Substitutions in a 90-Residue Minibinder Against a DUF3870 Domain-Containing Protein

Target, the DUF3870 domain-containing protein from Streptomyces (possibly one domain of it): MARIHITSTEDAVAVIAAYSTRAIAQGDHPGHDLTTVGTHLTSDLVFNAIRDAYERHIAKGATPKDAIIRVGQALIAAYCTRANIPATR
Starting binder, the first baseline: LNSEFEKLLKYVEKNYSGKAKKAIKKIVEKYENSDDKVRKAVVISTLFYLKYLEKGLKFSKNAIKIYAEYFGVSVKKIEEIYKDLKKELQ

Here is the predicted structure of the unmutated complex.
């Protein structure tokens, strides 16, 4: 992430969703493989929630990098809680 | 065919179209014998490319670079996958 320049909200949303999908799938939880998690995290509801959360962080003065990390961590935690699987640390 | 690719094709057929499935089938067959990292990159790139087409959004080169870093594959490989997706889904 250190060498990547995020210049648009669309880029940030895609990064957050992709990062979270990979992080959850790496847990190798039954029924939560890459394709299954990815199809959930590309829903309209999730994409809009990511955008809103990201923009809230930016409005409070967060850098794009910090906002991406914070929203991504929150998304992973929310998914794992809803799915009743351990959150990755 | 790898199970993740089979699941992807079923998803595409159900949620998009048979035309989209035919396009994606060509792509997964091209990458079928690739390393696991590359196959995973194909799955994610396909899901997000289709989502961006559905919403009328443009898939950015910055996202491609981030996928490369996260999946441990070269930027050139992700760009190749993106070009294949663009060509087949036009």
């Amino acid at each position: 992430m250190a060498r990547i320049h995020i210049t648009s909200t669309e880029d940030a949303v895609a990064v957050i969703a992709a990062y979270s999908t990979r992080a959850i799938a790496q847990g190798d939880h039954p029924g939560h493989d890459l394709t299954t998690v990815g199809t959930h995290l590309t829903s309209d509801l999730v994409f809009n929630a990511i955008r809103d959360a990201y923009e809230r962080h930016i409005a409070k003065g967060a850098t794009p990098k910090d906002a991406i990390i914070r929203v991504g961590q929150a998304l992973i935690a929310a998914y794992c809680t809803r799915a009743n699987i351990p959150a990755t640390r | 065919l790898n199970s993740e690719f089979e699941k992807l094709l079923k998803y595409v057929e159900k949620n998009y179209s048979g035309k989209a499935k035919k396009a994606i089938k060509k792509i997964v067959e091209k990458y079928e014998n690739s390393d696991d990292k590359v196959r995973k990159a194909v799955v994610i790139s396909t899901l997000f490319y289709l989502k961006y087409l559905e919403k009328g959004l443009k898939f950015s080169k910055n996202a491609i670079k981030i996928y490369a870093e996260y999946f441990g594959v070269s930027v050139k490989k992700i760009e190749e996958i993106y070009k294949d997706l663009k060509k087949e889904l036009q």

All structures here are computed, and every verdict on binding is a judgment from the predicted complex and its interface, not a laboratory measurement.

1. The predicted grip of the F71V variant on the target neither tightens nor loosens. Position 71 lies in the binder's helix 4, where F71 packs against the target's R22 and L34. V71 keeps the R22 contact, adds a hydrogen bond from its own backbone to R22, and loses L34. Elsewhere, the binder's K65 gains packing on I4 while I44 loses T21. These small gains and losses may roughly cancel. The baseline keeps F71.

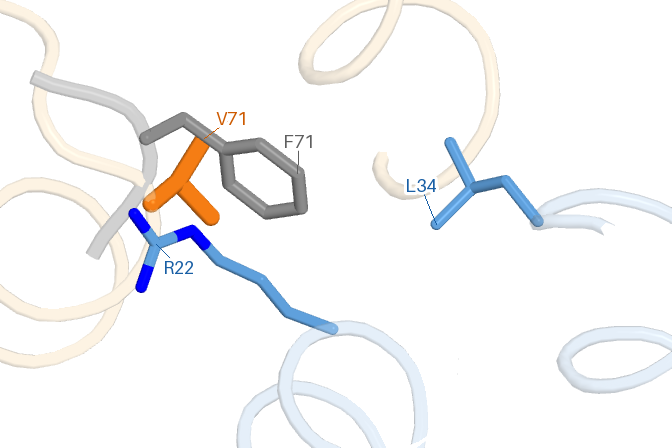
Close-up of F71V, with the old side chain in gray, the new one in orange, and the target's R22 and L34 in blue. These views use one predicted model apiece and draw its polar contacts as dashes; only those that persist from model to model count as bonds in the text.

2. The binder is altered by F48Y. Its predicted grip on the target is thereby kept as it was. F48, in helix 3, packs on the target's A17, A18, T42 and F47; Y48 packs on A14 and T42 instead. Tyrosine retains the aromatic ring and adds a hydroxyl, so the similarity of the two side chains probably explains the even result. The baseline is unchanged.

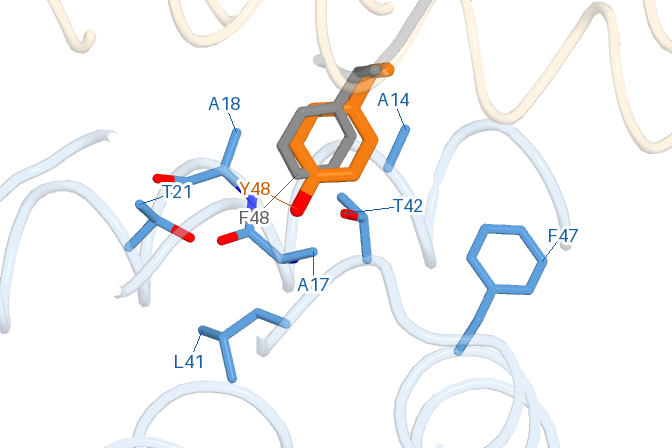
Close-up of F48Y beside target residues A14, A17, A18, T21, L41, T42 and F47.

3. Substitution: V43F. Predicted effect on the binder's hold on the target: looser. V43 sits in helix 3 and packs on the target's L34 and T35. With phenylalanine there, the model no longer places the residue reliably, so no new contacts can be read. The likeliest reason is size: the ring is much bulkier than valine's side chain. V43 stays in the baseline.

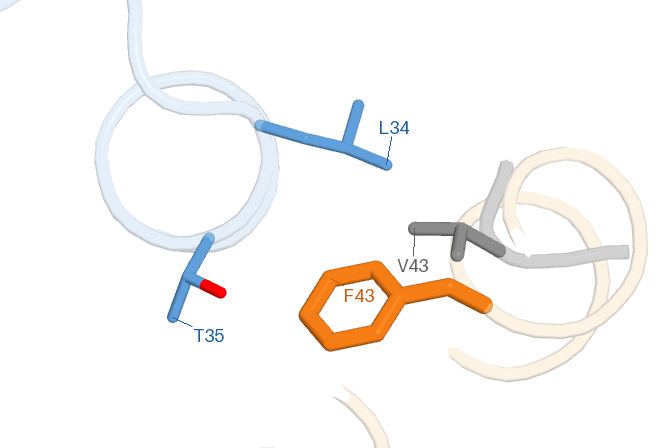
Close-up of V43F beside target residues L34 and T35.

4. The predicted grip of the I66F variant on the target neither tightens nor loosens. I66, in helix 4, packs on the target's I4 and V15, and F66 packs on the same two residues. The binder's Y52 also picks up packing on E10. One nonpolar side chain replaces another, which probably suits these nonpolar neighbors equally well. The baseline retains I66.

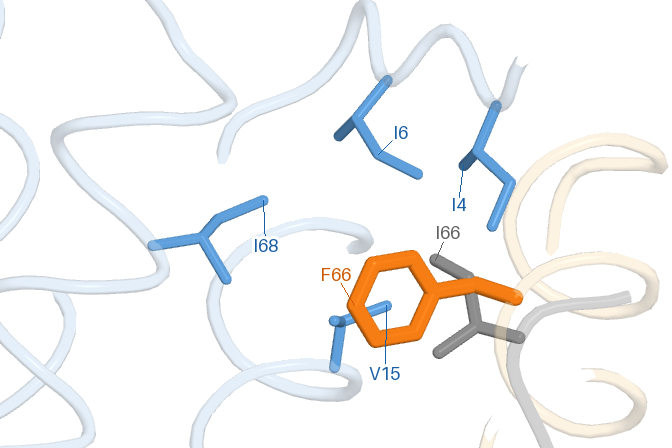
Close-up of I66F beside target residues I4, I6, V15 and I68.

5. The binder is altered by L47R. Its predicted grip on the target is thereby loosened. L47, in helix 3, packs on the target's G38 and T39. The model gives R47 no dependable position, so its contacts are unknown. A plausible reason is that a long, charged side chain replaces a nonpolar one where there is no acidic partner among the residues L47 touched. The baseline keeps L47.

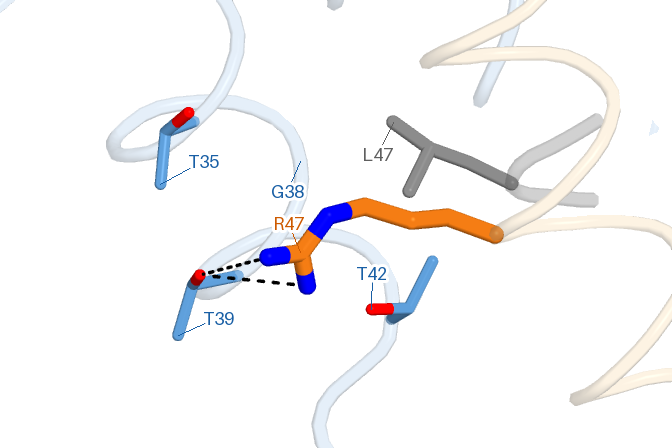
Close-up of L47R beside target residues T35, G38, T39 and T42.

6. Substitution: L8E. Predicted effect on the binder's hold on the target: looser. L8, in helix 1, makes only marginal contact with the target's T35, and the placement of E8 is too uncertain to interpret. So slight a contact does not account for the loss. Perhaps the nonpolar leucine matters more within the binder than against the target, but the contacts cannot show this. L8 remains in the baseline.

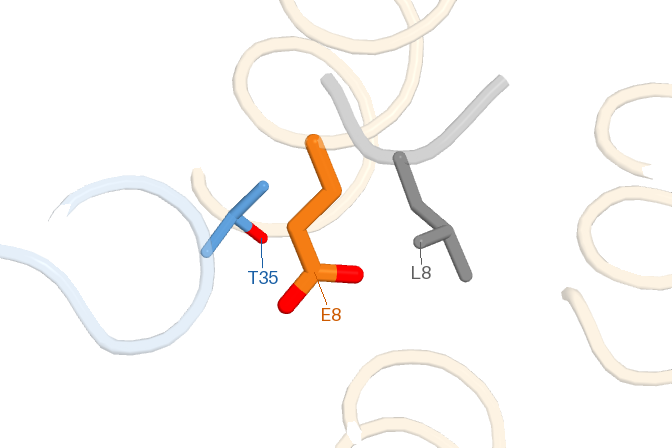
Close-up of L8E beside target residue T35.

7. The predicted grip of the E69D variant on the target neither tightens nor loosens. E69, in helix 4, uses its side chain to hydrogen-bond to the backbone of the target's M1. Aspartate carries the same charge on a shorter side chain, and D69 merely grazes M1. Meanwhile the binder's F59 gains packing on A14, which may offset the lost bond. The baseline is not replaced.

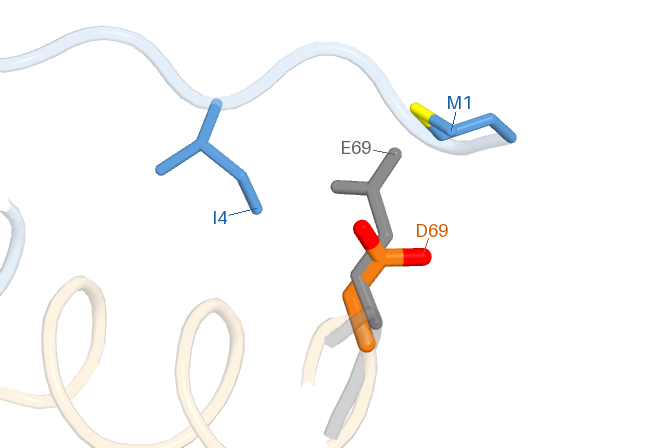
Close-up of E69D beside target residues M1 and I4.

8. The binder is altered by E69W. Its predicted grip on the target is thereby kept as it was. The hydrogen bond from E69 to the backbone of M1 disappears, but the large aromatic W69 packs on the target's M1 and A2, and the binder's N62 gains packing on I4. Polar contact has apparently been traded for nonpolar contact at little net cost. E69 stays.

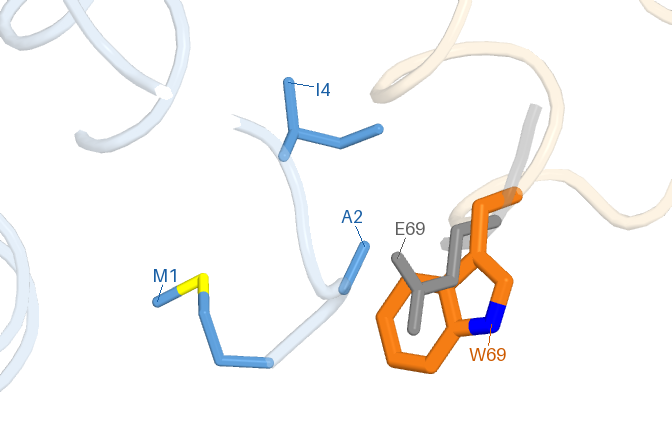
Close-up of E69W beside target residues M1, A2 and I4.

9. Substitution: V43Y. Predicted effect on the binder's hold on the target: looser. The baseline's V43 packs on the target's L34 and T35, whereas Y43 has no trustworthy placement. Tyrosine, like the phenylalanine tried earlier, is far larger than valine, so limited room beside L34 and T35 is a reasonable inference. V43 is kept again.

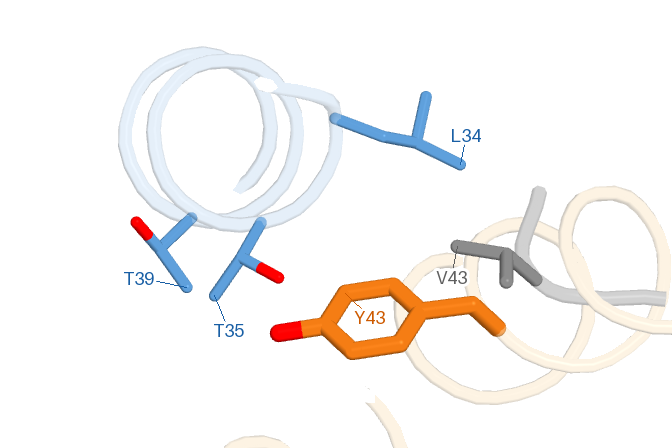
Close-up of V43Y beside target residues L34, T35 and T39.

10. The predicted grip of the I44K, K51N variant on the target loosens greatly. Both positions are in helix 3. I44 packs on the target's T21 and L34. K51 packs on T42 and F47, hydrogen-bonds to the backbone of T42, and forms a salt bridge with D44. Neither new residue is placed with confidence. The pair puts a charge where a nonpolar side chain packed and removes one facing an acid; either could hurt, and the trial cannot separate them. The baseline stands.

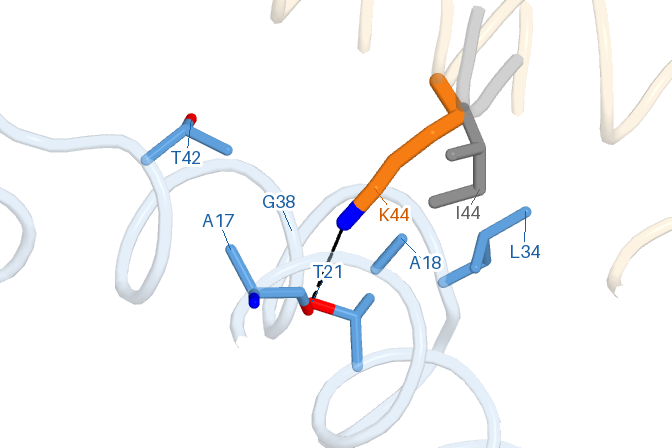
Close-up of I44K beside target residues A17, A18, T21, L34, G38 and T42.

11. The binder is altered by N62A. Its predicted grip on the target is thereby kept as it was. N62, at helix 4, hydrogen-bonds through its side chain to the target's D11 and to the backbone of H5. A62 cannot make those bonds and only brushes I4 and H5. The binder's K65 now packs on I4 and its Y67 on A14, which may compensate. N62 stays in the baseline.

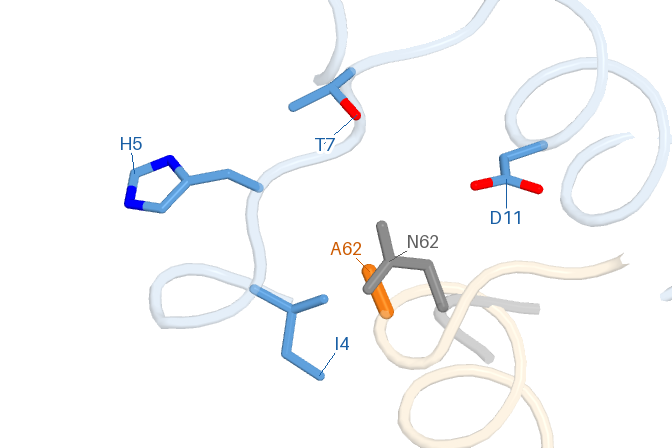
Close-up of N62A beside target residues I4, H5, T7 and D11.

12. Substitutions: E4Q, Y70F. Predicted effect on the binder's hold on the target: tighter. In helix 1, E4 hydrogen-bonds around L34 and T35 but places its negative charge near the target's D33. Uncharged Q4 hydrogen-bonds to both D33 and T35. In helix 4, Y70 packs on M1 and Y19; F70 keeps these and adds V15 and A18, as its backbone still hydrogen-bonds to R22. Losing tyrosine's hydroxyl may suit those nonpolar neighbors, but the two substitutions are not tested apart. This variant becomes the new baseline.

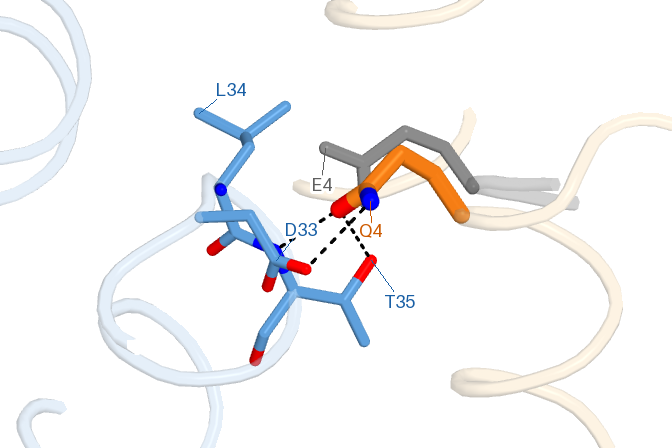
Close-up of E4Q beside target residues D33, L34 and T35.

13. The predicted grip of the Q4D, L47V variant on the target tightens greatly. D4 gives up the hydrogen bonds of Q4 and just touches L34 and T35. V47 still packs on G38 and T39 and adds T35. Around them, the binder's Y11 gains T35, and Y52 gains F47 and a hydrogen bond to the backbone of A14. However, K7 loses its salt bridge with D33 and its packing on T35, and V43 also loses T35. This mixed balance does not clearly explain so large a gain, nor show which substitution supplies it. Both are carried forward.

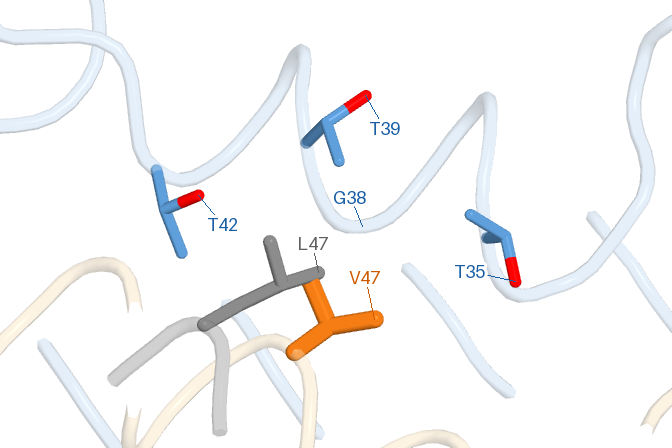
Close-up of L47V beside target residues T35, G38, T39 and T42.

14. The binder is altered by L8S. Its predicted grip on the target is thereby greatly loosened. L8 still makes only slight contact with T35, and S8 is not confidently positioned. Serine is small and polar, glutamate larger and charged; what both lack is leucine's nonpolar bulk. That loss may be the common cause, though the target contacts do not demonstrate it. The baseline keeps L8.

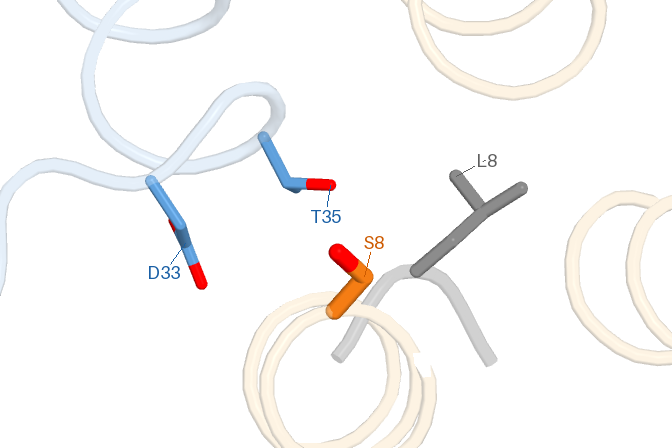
Close-up of L8S beside target residues D33 and T35.

15. Substitutions: F48R, L57E. Predicted effect on the binder's hold on the target: much looser. F48 now packs on the target's A17, A18, G38 and T42, while L57, in the loop before helix 4, packs on E10 and F47. Neither replacement can be placed reliably. Each exchanges a nonpolar side chain for a charged one, and E57 would bring negative charge toward E10. That probably disfavors the pair, without showing which matters more. The baseline remains.

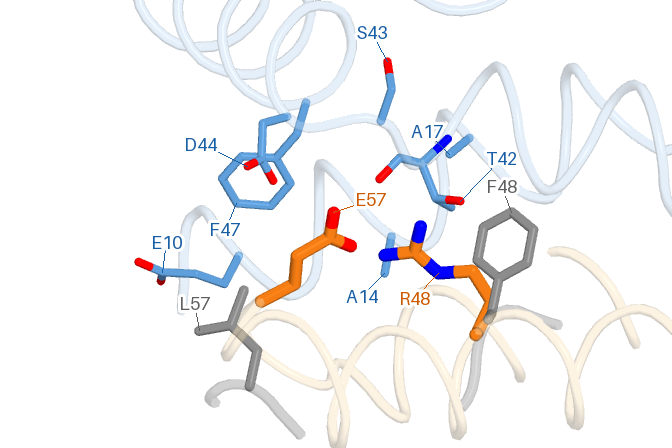
F48R and L57E, with the variant laid onto the earlier design's pose, beside target residues E10, A14, A17, T42, S43, D44 and F47.

16. The predicted grip of the Y67I variant on the target tightens. Y67, in helix 4, packs on the target's A18, and I67 does the same. The binder's F71 also gains packing on L34. Isoleucine is smaller and wholly nonpolar, which may fit better beside an alanine. I67 enters the baseline.

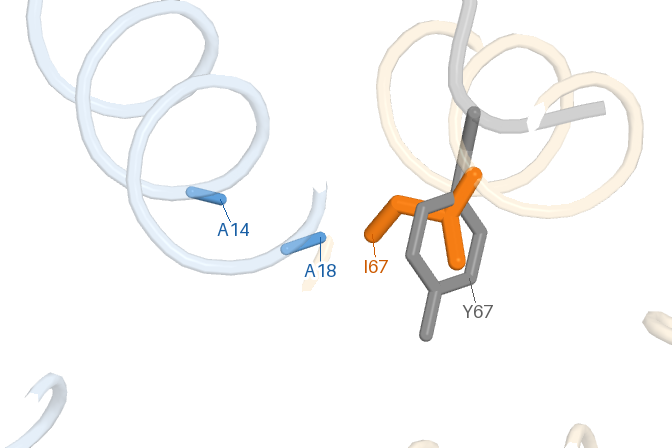
Close-up of Y67I beside target residues A14 and A18.

17. The binder is altered by F59L. Its predicted grip on the target is thereby tightened. F59, in the loop between helices 3 and 4, packs on the target's A14, but L59 scarcely reaches it. The contacts therefore do not explain the improvement. L59 joins the baseline.

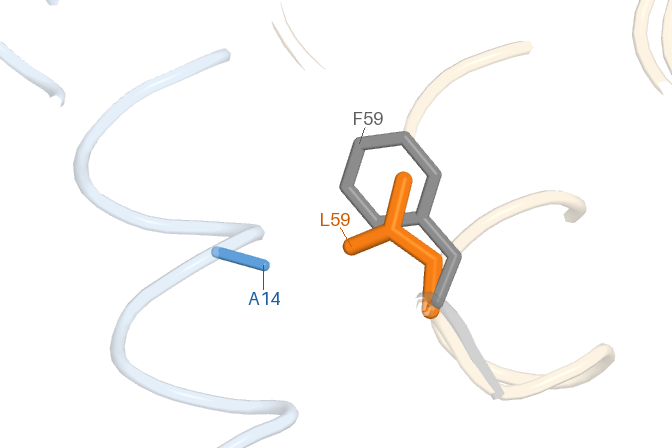
Close-up of F59L beside target residue A14.

18. Substitution: K55I. Predicted effect on the binder's hold on the target: looser. K55, in helix 3, forms a salt bridge with the target's D44, hydrogen-bonds to the backbone of T42 and packs on F47. I55 only skims D44. The binder's K51 takes over the salt bridge and the hydrogen bond, yet V47 loses T35. Isoleucine has no charge to offer D44, and K51 evidently does not make up the whole loss. K55 stays.

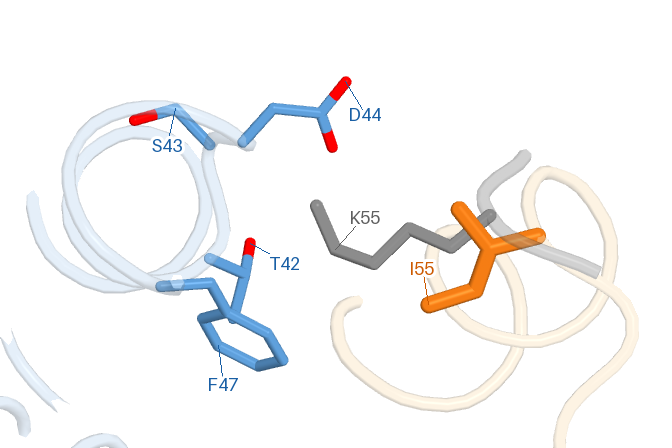
Close-up of K55I beside target residues T42, S43, D44 and F47.

19. The predicted grip of the V47Q variant on the target loosens greatly. V47 packs on T35, G38 and T39. Q47 still packs on T35 and G38 and gains hydrogen bonds to T39 and the backbone of T35, while the backbone of the binder's S60 bonds to D11. More hydrogen bonds thus accompany a worse prediction. Perhaps a polar side chain is costly to bury here, which would also fit the earlier arginine result. V47 is retained.

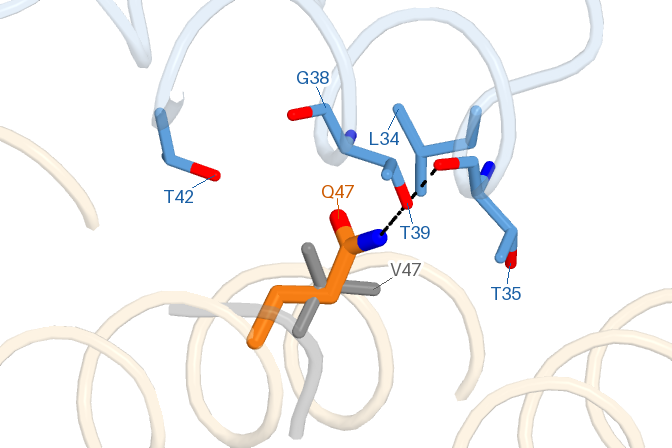
Close-up of V47Q beside target residues L34, T35, G38, T39 and T42.

The overall best is the baseline reached with F59L. It carries E4D, L47V, F59L, Y67I and Y70F relative to the start, and is predicted to bind far better: LNSDFEKLLKYVEKNYSGKAKKAIKKIVEKYENSDDKVRKAVVISTVFYLKYLEKGLKLSKNAIKIIAEFFGVSVKKIEEIYKDLKKELQ

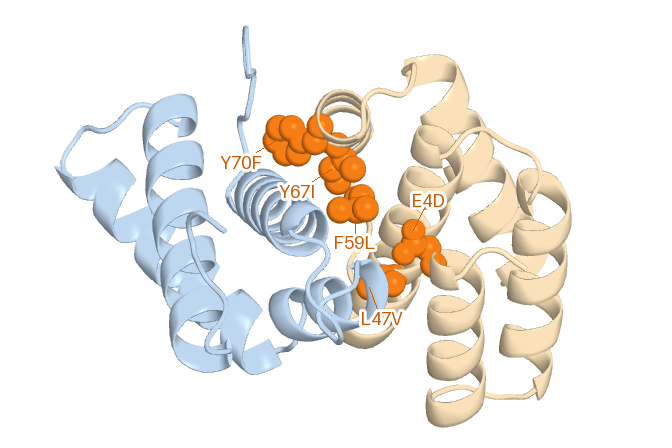
The whole final complex, with the target in pale blue, the binder in pale orange, and the side chains that differ from the start as orange spheres.

What this target wants from a binder, as far as the predictions go, is a nonpolar helix 3 with positive charge at its edge. Position 43 favors compact valine beside L34; phenylalanine and tyrosine both lose. Position 47 favors a nonpolar side chain against T35, G38 and T39, with arginine and glutamine to be avoided. Position 48 accepts phenylalanine or tyrosine among A17, A18 and T42. The predictions also caution against charge at 44, 48 and 57, though those substitutions were tested only in pairs. Lysine at 55 is favored opposite D44, and K51 may help there too.

In helix 4, isoleucine at 67 is favored beside A18, and phenylalanine at 70 suits M1, V15, A18 and Y19, although its benefit was never separated from that of E4Q. Positions 62, 66, 69 and 71 tolerated the changes tried in the starting design. Leucine is favored at 59 and should be kept at 8, for reasons the contacts leave open. Position 4 is unresolved: both of its changes came with partners. The broader lesson is to match nonpolar surface with nonpolar side chains of suitable size, place positive charge near D44, and not count added hydrogen bonds as improvement by themselves.